Changes to an antibody Fv against a PepSY-like domain protein

The target is the putative beta-lactamase-inhibitor-like PepSY-like domain-containing protein from Cesiribacter.

Target sequence: MMKSSMLLLSVLFLSAFSCQDELAQKDVPEPVVAGLAATFPEASQVEWEKEGDNYEAEFMLNSLEHEALLNASGSVLKYKHELAVPDLPEAVAAAIQQHYPDRQISDPEKLHQEDQMYYQVELENESEEIKLVFAENGQEQKEAVYWD

Starting heavy (HC) and light (LC) variable domains, each numbered sequentially: VH: EVQLQQSGPELVQPGASVKISCKTSGYTLTSPGMHWVKQSHGKSLEWIGGIFLRTDGISYKQSFKDKATLTVDKSSSTAYMELNSLTSEDSAVYYCATSDMDYWGQGTLVTVSA VL: DILLTQSPAILSVSPGERVSFSCRASQSEGISIHWFQQRINGSPRLLIEYMKFRGSGIPSRFSGSGSGTDFTLTINSVESEDIADYYCQQSYDYRFTFGSGTKLEIK

Folding the sequences together gives this model.
């Protein structure tokens, strides 16, 4: 059993999102902190960012990186968590292979948004990256906004 | 489509062991893992334990620690649960479920004859 | 350990009626509730996770609410396909517990 996975997760938090509207926890409104704890009571290693009028939390839950968006009242508007590439639904993987065969899948995530479940991915070649959202059945959701 | 296909029903004698399989398709057991749940006839669901493959952790409900053994064969995408020292109280339907519990197997009936 | 108490054991309603399922937790700290449907001879099916988020393919007539120790699953217009047992579940500290269940019958 290797503990390096926990160190890598900590580094990923620091390296991925350190430059934007990062907030110290004391600067996050109490309803927002309470809202996260009420919805995800076992969330740990919580890091906050401001996102417009809303607040993003990055946290560990069930040994997976999660992200949630909360409004100022503490309601969770959407959330996502990391996936491994093999855990994408077969229909999504097939759609990617059919329509984007020369690209590699990176950063797959399972997303709960708009009362529905989606899958979002980055597709890369040597120097180009595109960001896409799919329904479970493999249909690309062009009206859904990719959540960075 | 994600599917969890469990092994067929078992009729066994008291004191024997049984090993139930749960083969996944459209979902690879590389992460995040698998849960096992017991349902006795006419009763609620009871969590047995789970394997959380990302952390290589295994967790059991205390009452099942000496009853159940959970394993995974990642190369065949198959999870296993072995139940030992069977008694009539072990007669139940047993389910596997993905770690988010959003996909469940069809259930495996285990009947322990008197 | 955390006990989830569901009441009543049986709900009997007419098609098109609104119905609510109750789940009470034995403690408030660390509780986030998930809801499952199990049709006769079927496997459990995730309906709602983290109190209010619908699972994949779940119709909008299903909704969840609650906080503290009191949680509710609601079907705003019951359909015949909703005949099933309904279970609440929590996962605090990897100690997964299911409620006793409520059976929905259609008159």
């Amino acid at each position: 059993m290797m503990k390096s996975s926990m160190l890598l997760l900590s580094v990923l938090f620091l390296s991925a999102f350190s430059c934007q509207d990062e907030l110290a926890q004391k600067d996050v409104p109490e309803p927002v902190v309470a809202g996260l704890a009420a919805t995800f009571p076992e969330a740990s290693q919580v890091e906050w960012e401001k996102e417009g009028d809303n607040y993003e939390a990055e946290f560990m839950l069930n040994s997976l990186e999660h992200e949630a968006l909360l409004n100022a009242s503490g309601s969770v508007l959407k959330y996502k968590h990391e996936l491994a590439v093999p855990d994408l639904p077969e229909a999504v993987a097939a759609a990617i292979q059919q329509h984007y065969p020369d690209r590699q899948i990176s950063d797959p995530e399972k997303l709960h948004q708009e009362d529905q479940m989606y899958y979002q991915v980055e597709l890369e070649n040597e120097s180009e990256e595109i960001k896409l959202v799919f329904a479970e059945n493999g249909q690309e959701q062009k009206e859904a906004v990719y959540w960075d | 489509e994600v599917q969890l296909q469990q092994s067929g029903p078992e009729l066994v004698q008291p004191g024997a062991s049984v090993k139930i399989s749960c083969k996944t398709s459209g979902y690879t057991l590389t992460s995040p893992g698998m849960h096992w749940v017991k349902q006795s006839h006419g009763k609620s669901l009871e969590w047995i334990g789970g394997i959380f493959l990302r952390t290589d952790g295994i967790s059991y409900k205390q009452s099942f620690k000496d009853k159940a053994t959970l394993t995974v064969d990642k190369s065949s995408s198959t999870a296993y649960m072995e139940l030992n020292s069977l008694t009539s109280e072990d007669s139940a339907v047993y389910y596997c479920a993905t770690s988010d519990m959003d996909y469940w197997g069809q259930g495996t009936l285990v009947t322990v004859s008197a | 350990d955390i006990l989830l108490t569901q009441s009543p054991a049986i709900l009997s309603v007419s098609p098109g009626e609104r119905v609510s399922f109750s789940c009470r937790a034995s403690q408030s700290e660390g509780i986030s509730i998930h809801w499952f449907q199990q049709r006769i001879n079927g496997s459990p099916r995730l309906l709602i996770e983290y109190m209010k988020f619908r699972g994949s393919g779940i119709p909008s007539r299903f909704s969840g609410s609650g906080s503290g120790t009191d949680f509710t699953l609601t079907i705003n217009s019951v359909e015949s396909e909703d005949i099933a047992d309904y279970y609440c579940q929590q996962s605090y500290d990897y100690r997964f517990t299911f409620g006793s269940g409520t059976k929905l019958e259609i008159k």

All structures and effects on binding are computed, not measured, and may be mistaken.

Step 1. HC D102S/LC Y50N/LC S91T gives a large predicted loss, and the complex cannot be modelled reliably. In the starting design, HC D102 in CDR-H3 forms a salt bridge with target K110, LC Y50 in CDR-L2 lies against target F40, L61 and Y79, and LC S91 grazes target E42. Removing the charge, the aromatic ring or both may explain the loss.

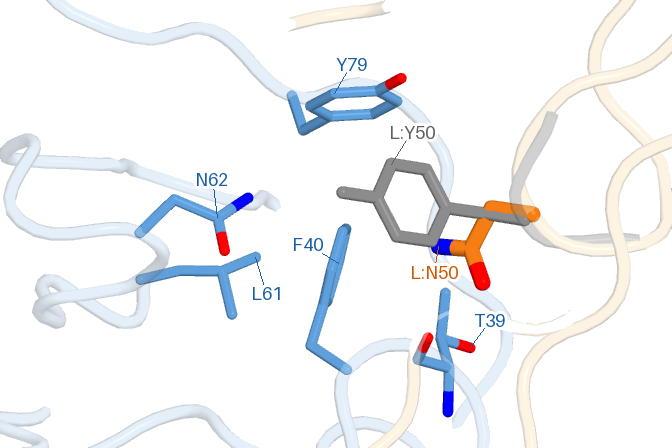
LC Y50N on the earlier pose, with the old side chain gray, the new one orange, and target residues including F40, L61 and Y79 blue. Only one of the repeated predictions is pictured each time, with dashes for its possible hydrogen bonds; only those that persist from model to model count as bonds in the text.

Step 2. With HC D102L/LC I31V/LC S32D, predicted affinity decreases sharply, and no dependable pose emerges. Leucine cannot pair with target K110. In CDR-L1, LC I31 makes only glancing contact, but LC S32 hydrogen-bonds to the backbone of target T39 beside P41, where a charged aspartate may fit poorly.

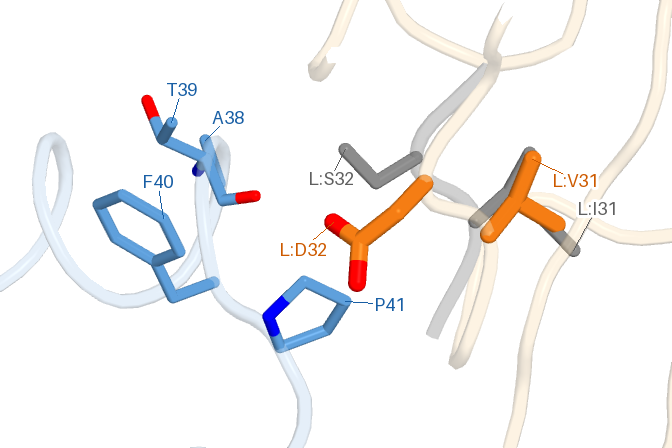
LC I31V/S32D on the earlier pose, with target A38, T39, F40 and P41.

Step 3. HC D56M/D100H is predicted to bind far worse, leaving its placement uncertain. HC D56 has no lasting target contact, whereas HC D100 hydrogen-bonds to target H81 and forms another salt bridge with K110. Histidine lacks the negative charge, making this change the likelier cause.

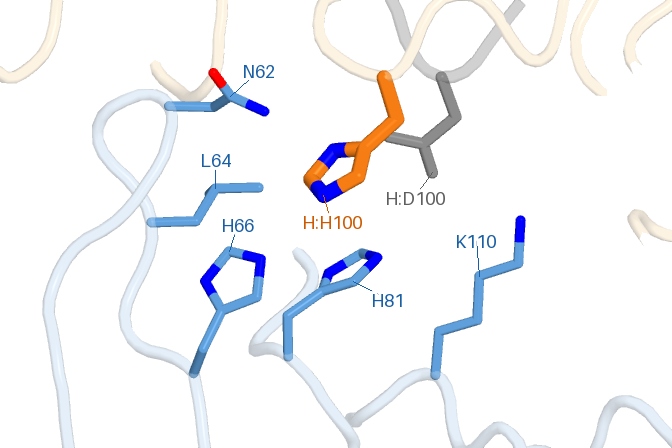
HC D100H with target H81 and K110.

Step 4. HC T55V/LC Y50V brings a large predicted loss and no reliable binding mode. HC T55 only brushes target S63. Valine at LC 50 is hydrophobic but probably too short to cover target F40, L61 and Y79 as tyrosine does.

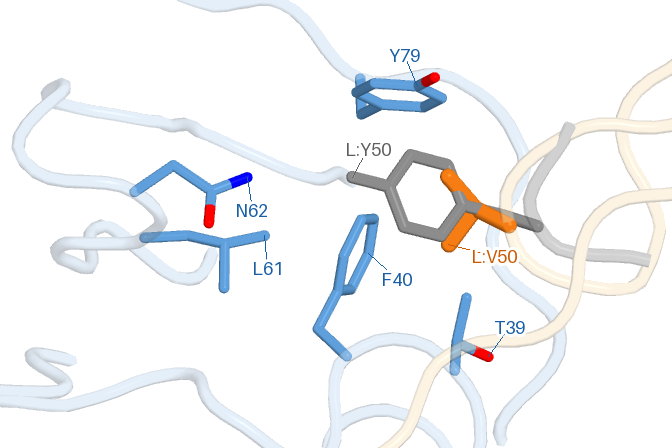
LC Y50V with target F40, L61 and Y79.

Step 5. Predicted affinity decreases steeply with HC P32L/LC Y92L, whose pose is unresolved. HC P32 in CDR-H1 scarcely reaches target D87, and LC Y92 in CDR-L3 rests against target E42. These modest contacts do not readily explain the loss, though proline may help shape its loop.

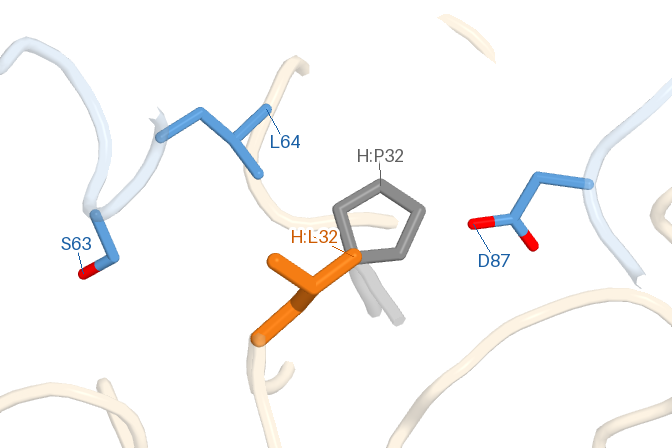
HC P32L with target S63, L64 and D87.

Step 6. LC S32I/Y50I is predicted to bind much worse and cannot be placed with confidence. Isoleucine offers neither a hydroxyl for the backbone of target T39 nor a flat ring for the patch around target F40. Either deficit could matter.

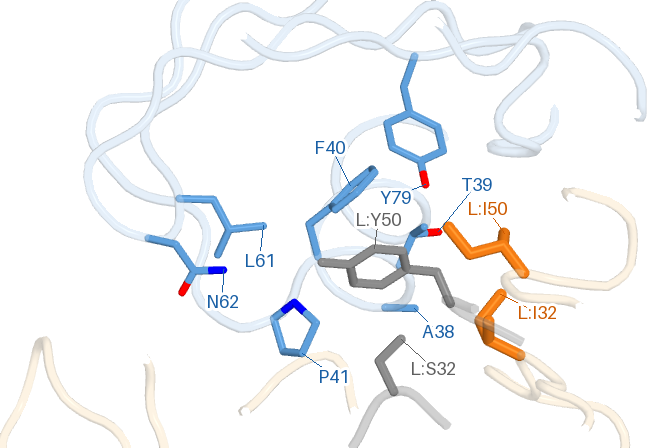
LC S32I/Y50I with target T39, F40, P41, L61 and Y79.

Step 7. HC S31N/LC Y94Q leaves predicted affinity essentially unchanged, and neither change is kept. HC 31 loses its faint contact with target D87. LC Y94 hydrogen-bonds to and lies against target N62, while glutamine merely skims target E42. Elsewhere, LC R54 settles against target D115. The tyrosine thus appears dispensable.

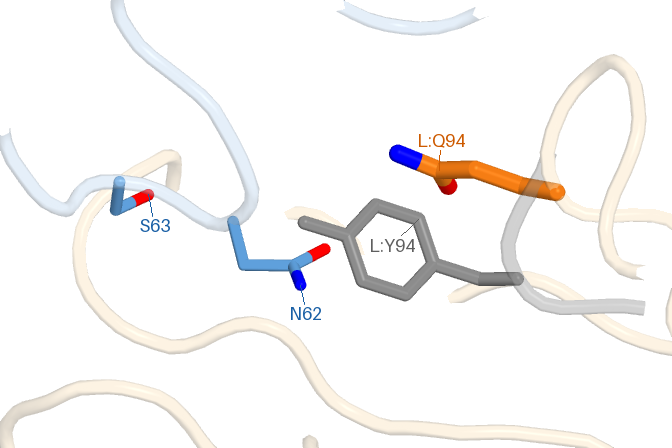
LC Y94Q with target N62 and S63.

Step 8. A large predicted loss follows LC Y50I/Y94W, again without a trustworthy pose. Tryptophan may crowd target N62, but LC Y50 is the stronger suspect: every variant replacing it fares badly, although always alongside another change.

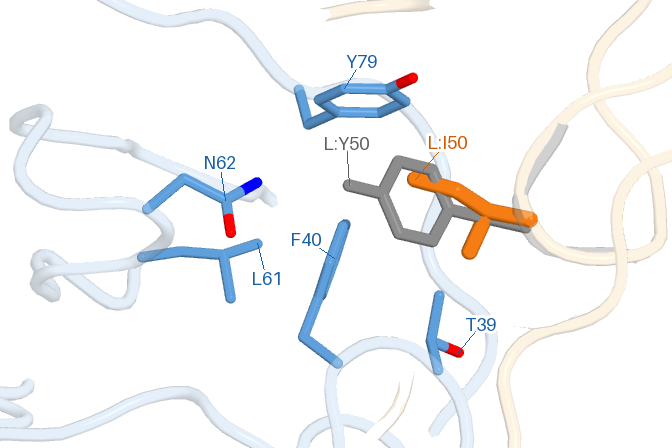
LC Y50I on the earlier pose, with target F40, L61 and Y79.

Step 9. With HC G26M/LC K52R, predicted affinity increases, and this becomes the best design so far. In CDR-H1, glycine only grazes target L88 and E90, whereas methionine makes hydrophobic contact with target V85 and A93. LC 52 trades hydrogen bonds to target S75 and the V76 backbone for one to T39. The pose shifts: HC Q3 gains hydrogen bonds to the backbone of target P86 and L88 and contacts P89, while LC E49 loses its bond to target H112. The added heavy-chain contacts may account for the gain.

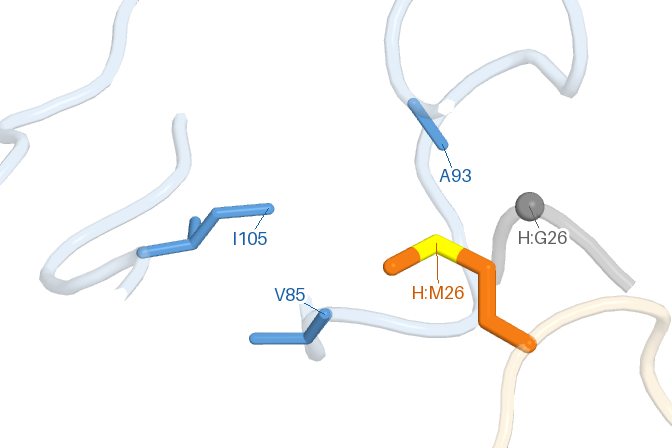
HC G26M, with the old binder laid onto the new pose, beside target V85, A93 and I105.

Step 10. HC L53R/LC F53V is predicted to bind far worse than the step 9 design and has no reliable pose. HC L53 in CDR-H2 sits against target L64 and A84, a nonpolar site probably unsuited to arginine. LC F53 in CDR-L2 spans target V76, Y79 and H112, which valine is unlikely to match.

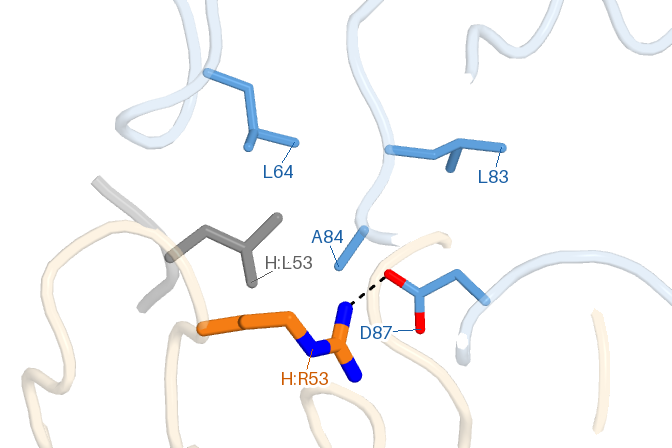
HC L53R with target L64, L83, A84 and D87.

Step 11. LC S32G/E49A produces a large predicted loss. Glycine gives up the hydrogen bond to target T39. Framework residue LC E49, which in the best design so far hydrogen-bonds to target Y79, contacts M117 and pairs with K110, becomes an alanine that hardly reaches Y79. The pose shifts and HC Q3 loses its contacts. New ones, including HC Y103 against target E136, apparently do not compensate.

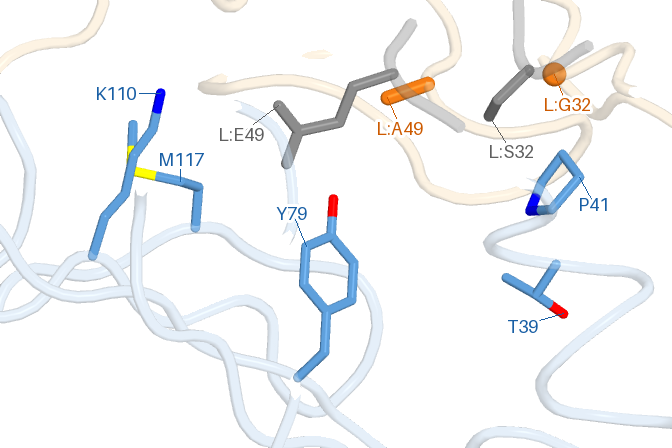
LC S32G/E49A with target T39, P41, Y79, K110 and M117.

Step 12. LC D93E/Y94Q yields a predicted gain and is carried forward. LC 93 keeps its backbone hydrogen bond to target E42, while LC 94 exchanges contact with target N62 for a hydrogen bond to S63. That bond may help, but LC Y94Q also appears in the neutral step 7, with a different partner and background, so it cannot take the credit alone.

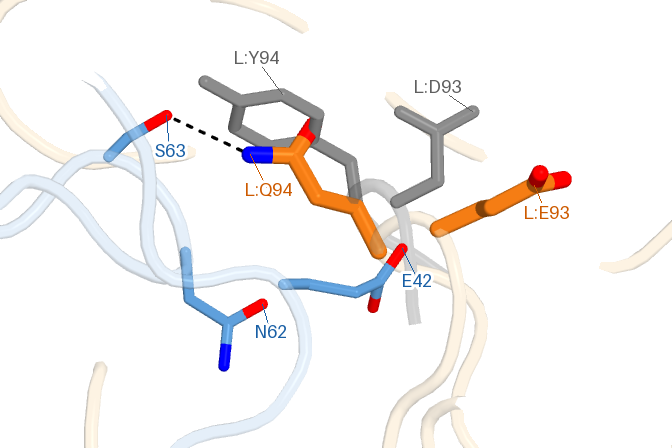
LC D93E/Y94Q with target E42, N62 and S63.

Step 13. Relative to the step 12 design, predicted affinity decreases greatly with HC P32S/LC G30L. HC P32 by now rests on target P86, a contact serine loses. Leucine at LC 30 reaches target A37 and P41, where glycine only skims P41. The pose shifts, and the light chain gains hydrogen bonds, but HC T24 and M26 leave target P86, V85 and A93. As in step 5, losing proline may disturb CDR-H1.

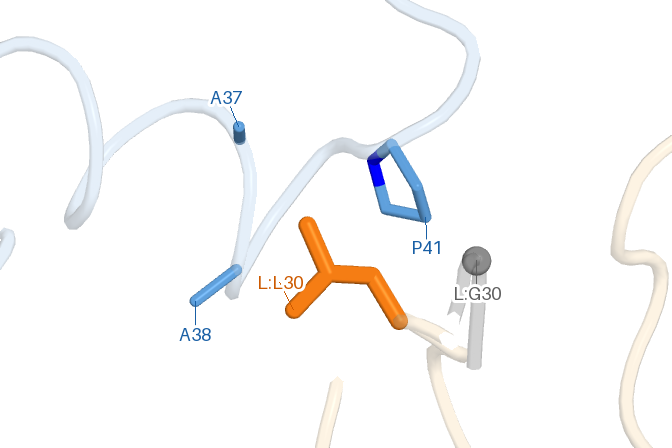
LC G30L, with the old binder laid onto the new pose, beside target A37, A38 and P41.

Step 14. HC Y27F/S99K/Y103H is predicted to bind better than the step 12 design and is kept. HC Y27 has no stable contact, whereas phenylalanine lies against target D87, L88 and P89. In CDR-H3, lysine replaces a serine that only brushes target D87, extending along target N62 and L64 to hydrogen-bond with the N62 backbone. HC H103 keeps the bond to target E136 but gives up Y119 and P89. The pose shifts, and HC T24 and M26 lose the same contacts as in step 13, so these seem replaceable, perhaps by the new phenylalanine and lysine contacts.

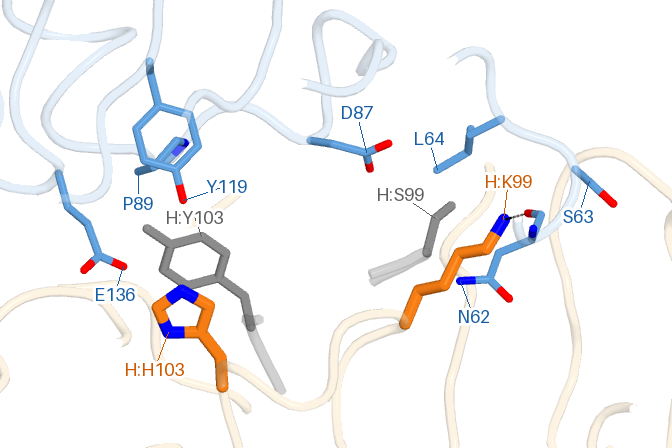
HC S99K/Y103H with target N62, L64, D87, P89, Y119 and E136.

The step 14 design is the best overall, with a confidently modelled interface and a large predicted gain over the start. It carries HC G26M/Y27F/S99K/Y103H and LC K52R/D93E/Y94Q.

Final sequences: VH: EVQLQQSGPELVQPGASVKISCKTSMFTLTSPGMHWVKQSHGKSLEWIGGIFLRTDGISYKQSFKDKATLTVDKSSSTAYMELNSLTSEDSAVYYCATKDMDHWGQGTLVTVSA VL: DILLTQSPAILSVSPGERVSFSCRASQSEGISIHWFQQRINGSPRLLIEYMRFRGSGIPSRFSGSGSGTDFTLTINSVESEDIADYYCQQSYEQRFTFGSGTKLEIK

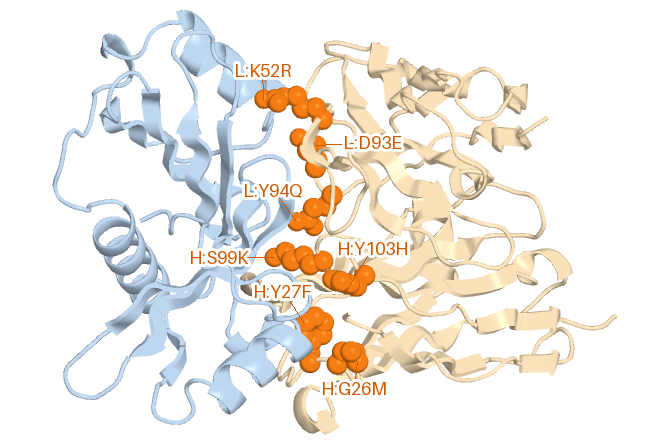
The final complex, with the target pale blue, the binder pale orange and side chains that differ from the start as orange spheres.

Although no change is tested alone, the predictions favor aromatic rings at LC 50 and 53, covering target F40, L61, V76, Y79 and H112, and acidic side chains at HC 100 and 102, facing target K110. They also favor a small hydroxyl at LC 32 for the target T39 backbone and glutamate at LC 49 for target Y79. HC R54 and LC R54 supply positive charges for target E82 and D115, respectively, though neither is varied.

Predicted gains accompany hydrophobic side chains at HC 26 and 27, near target D87 to E90, and a long hydrogen-bond donor at HC 99, reaching target N62. LC 52, 93 and 94 tolerate some polar replacements. The predictions argue against shrinking the CDR-L2 aromatics, removing the acids near target K110, putting a charge at HC 53, or replacing LC S32 or HC P32.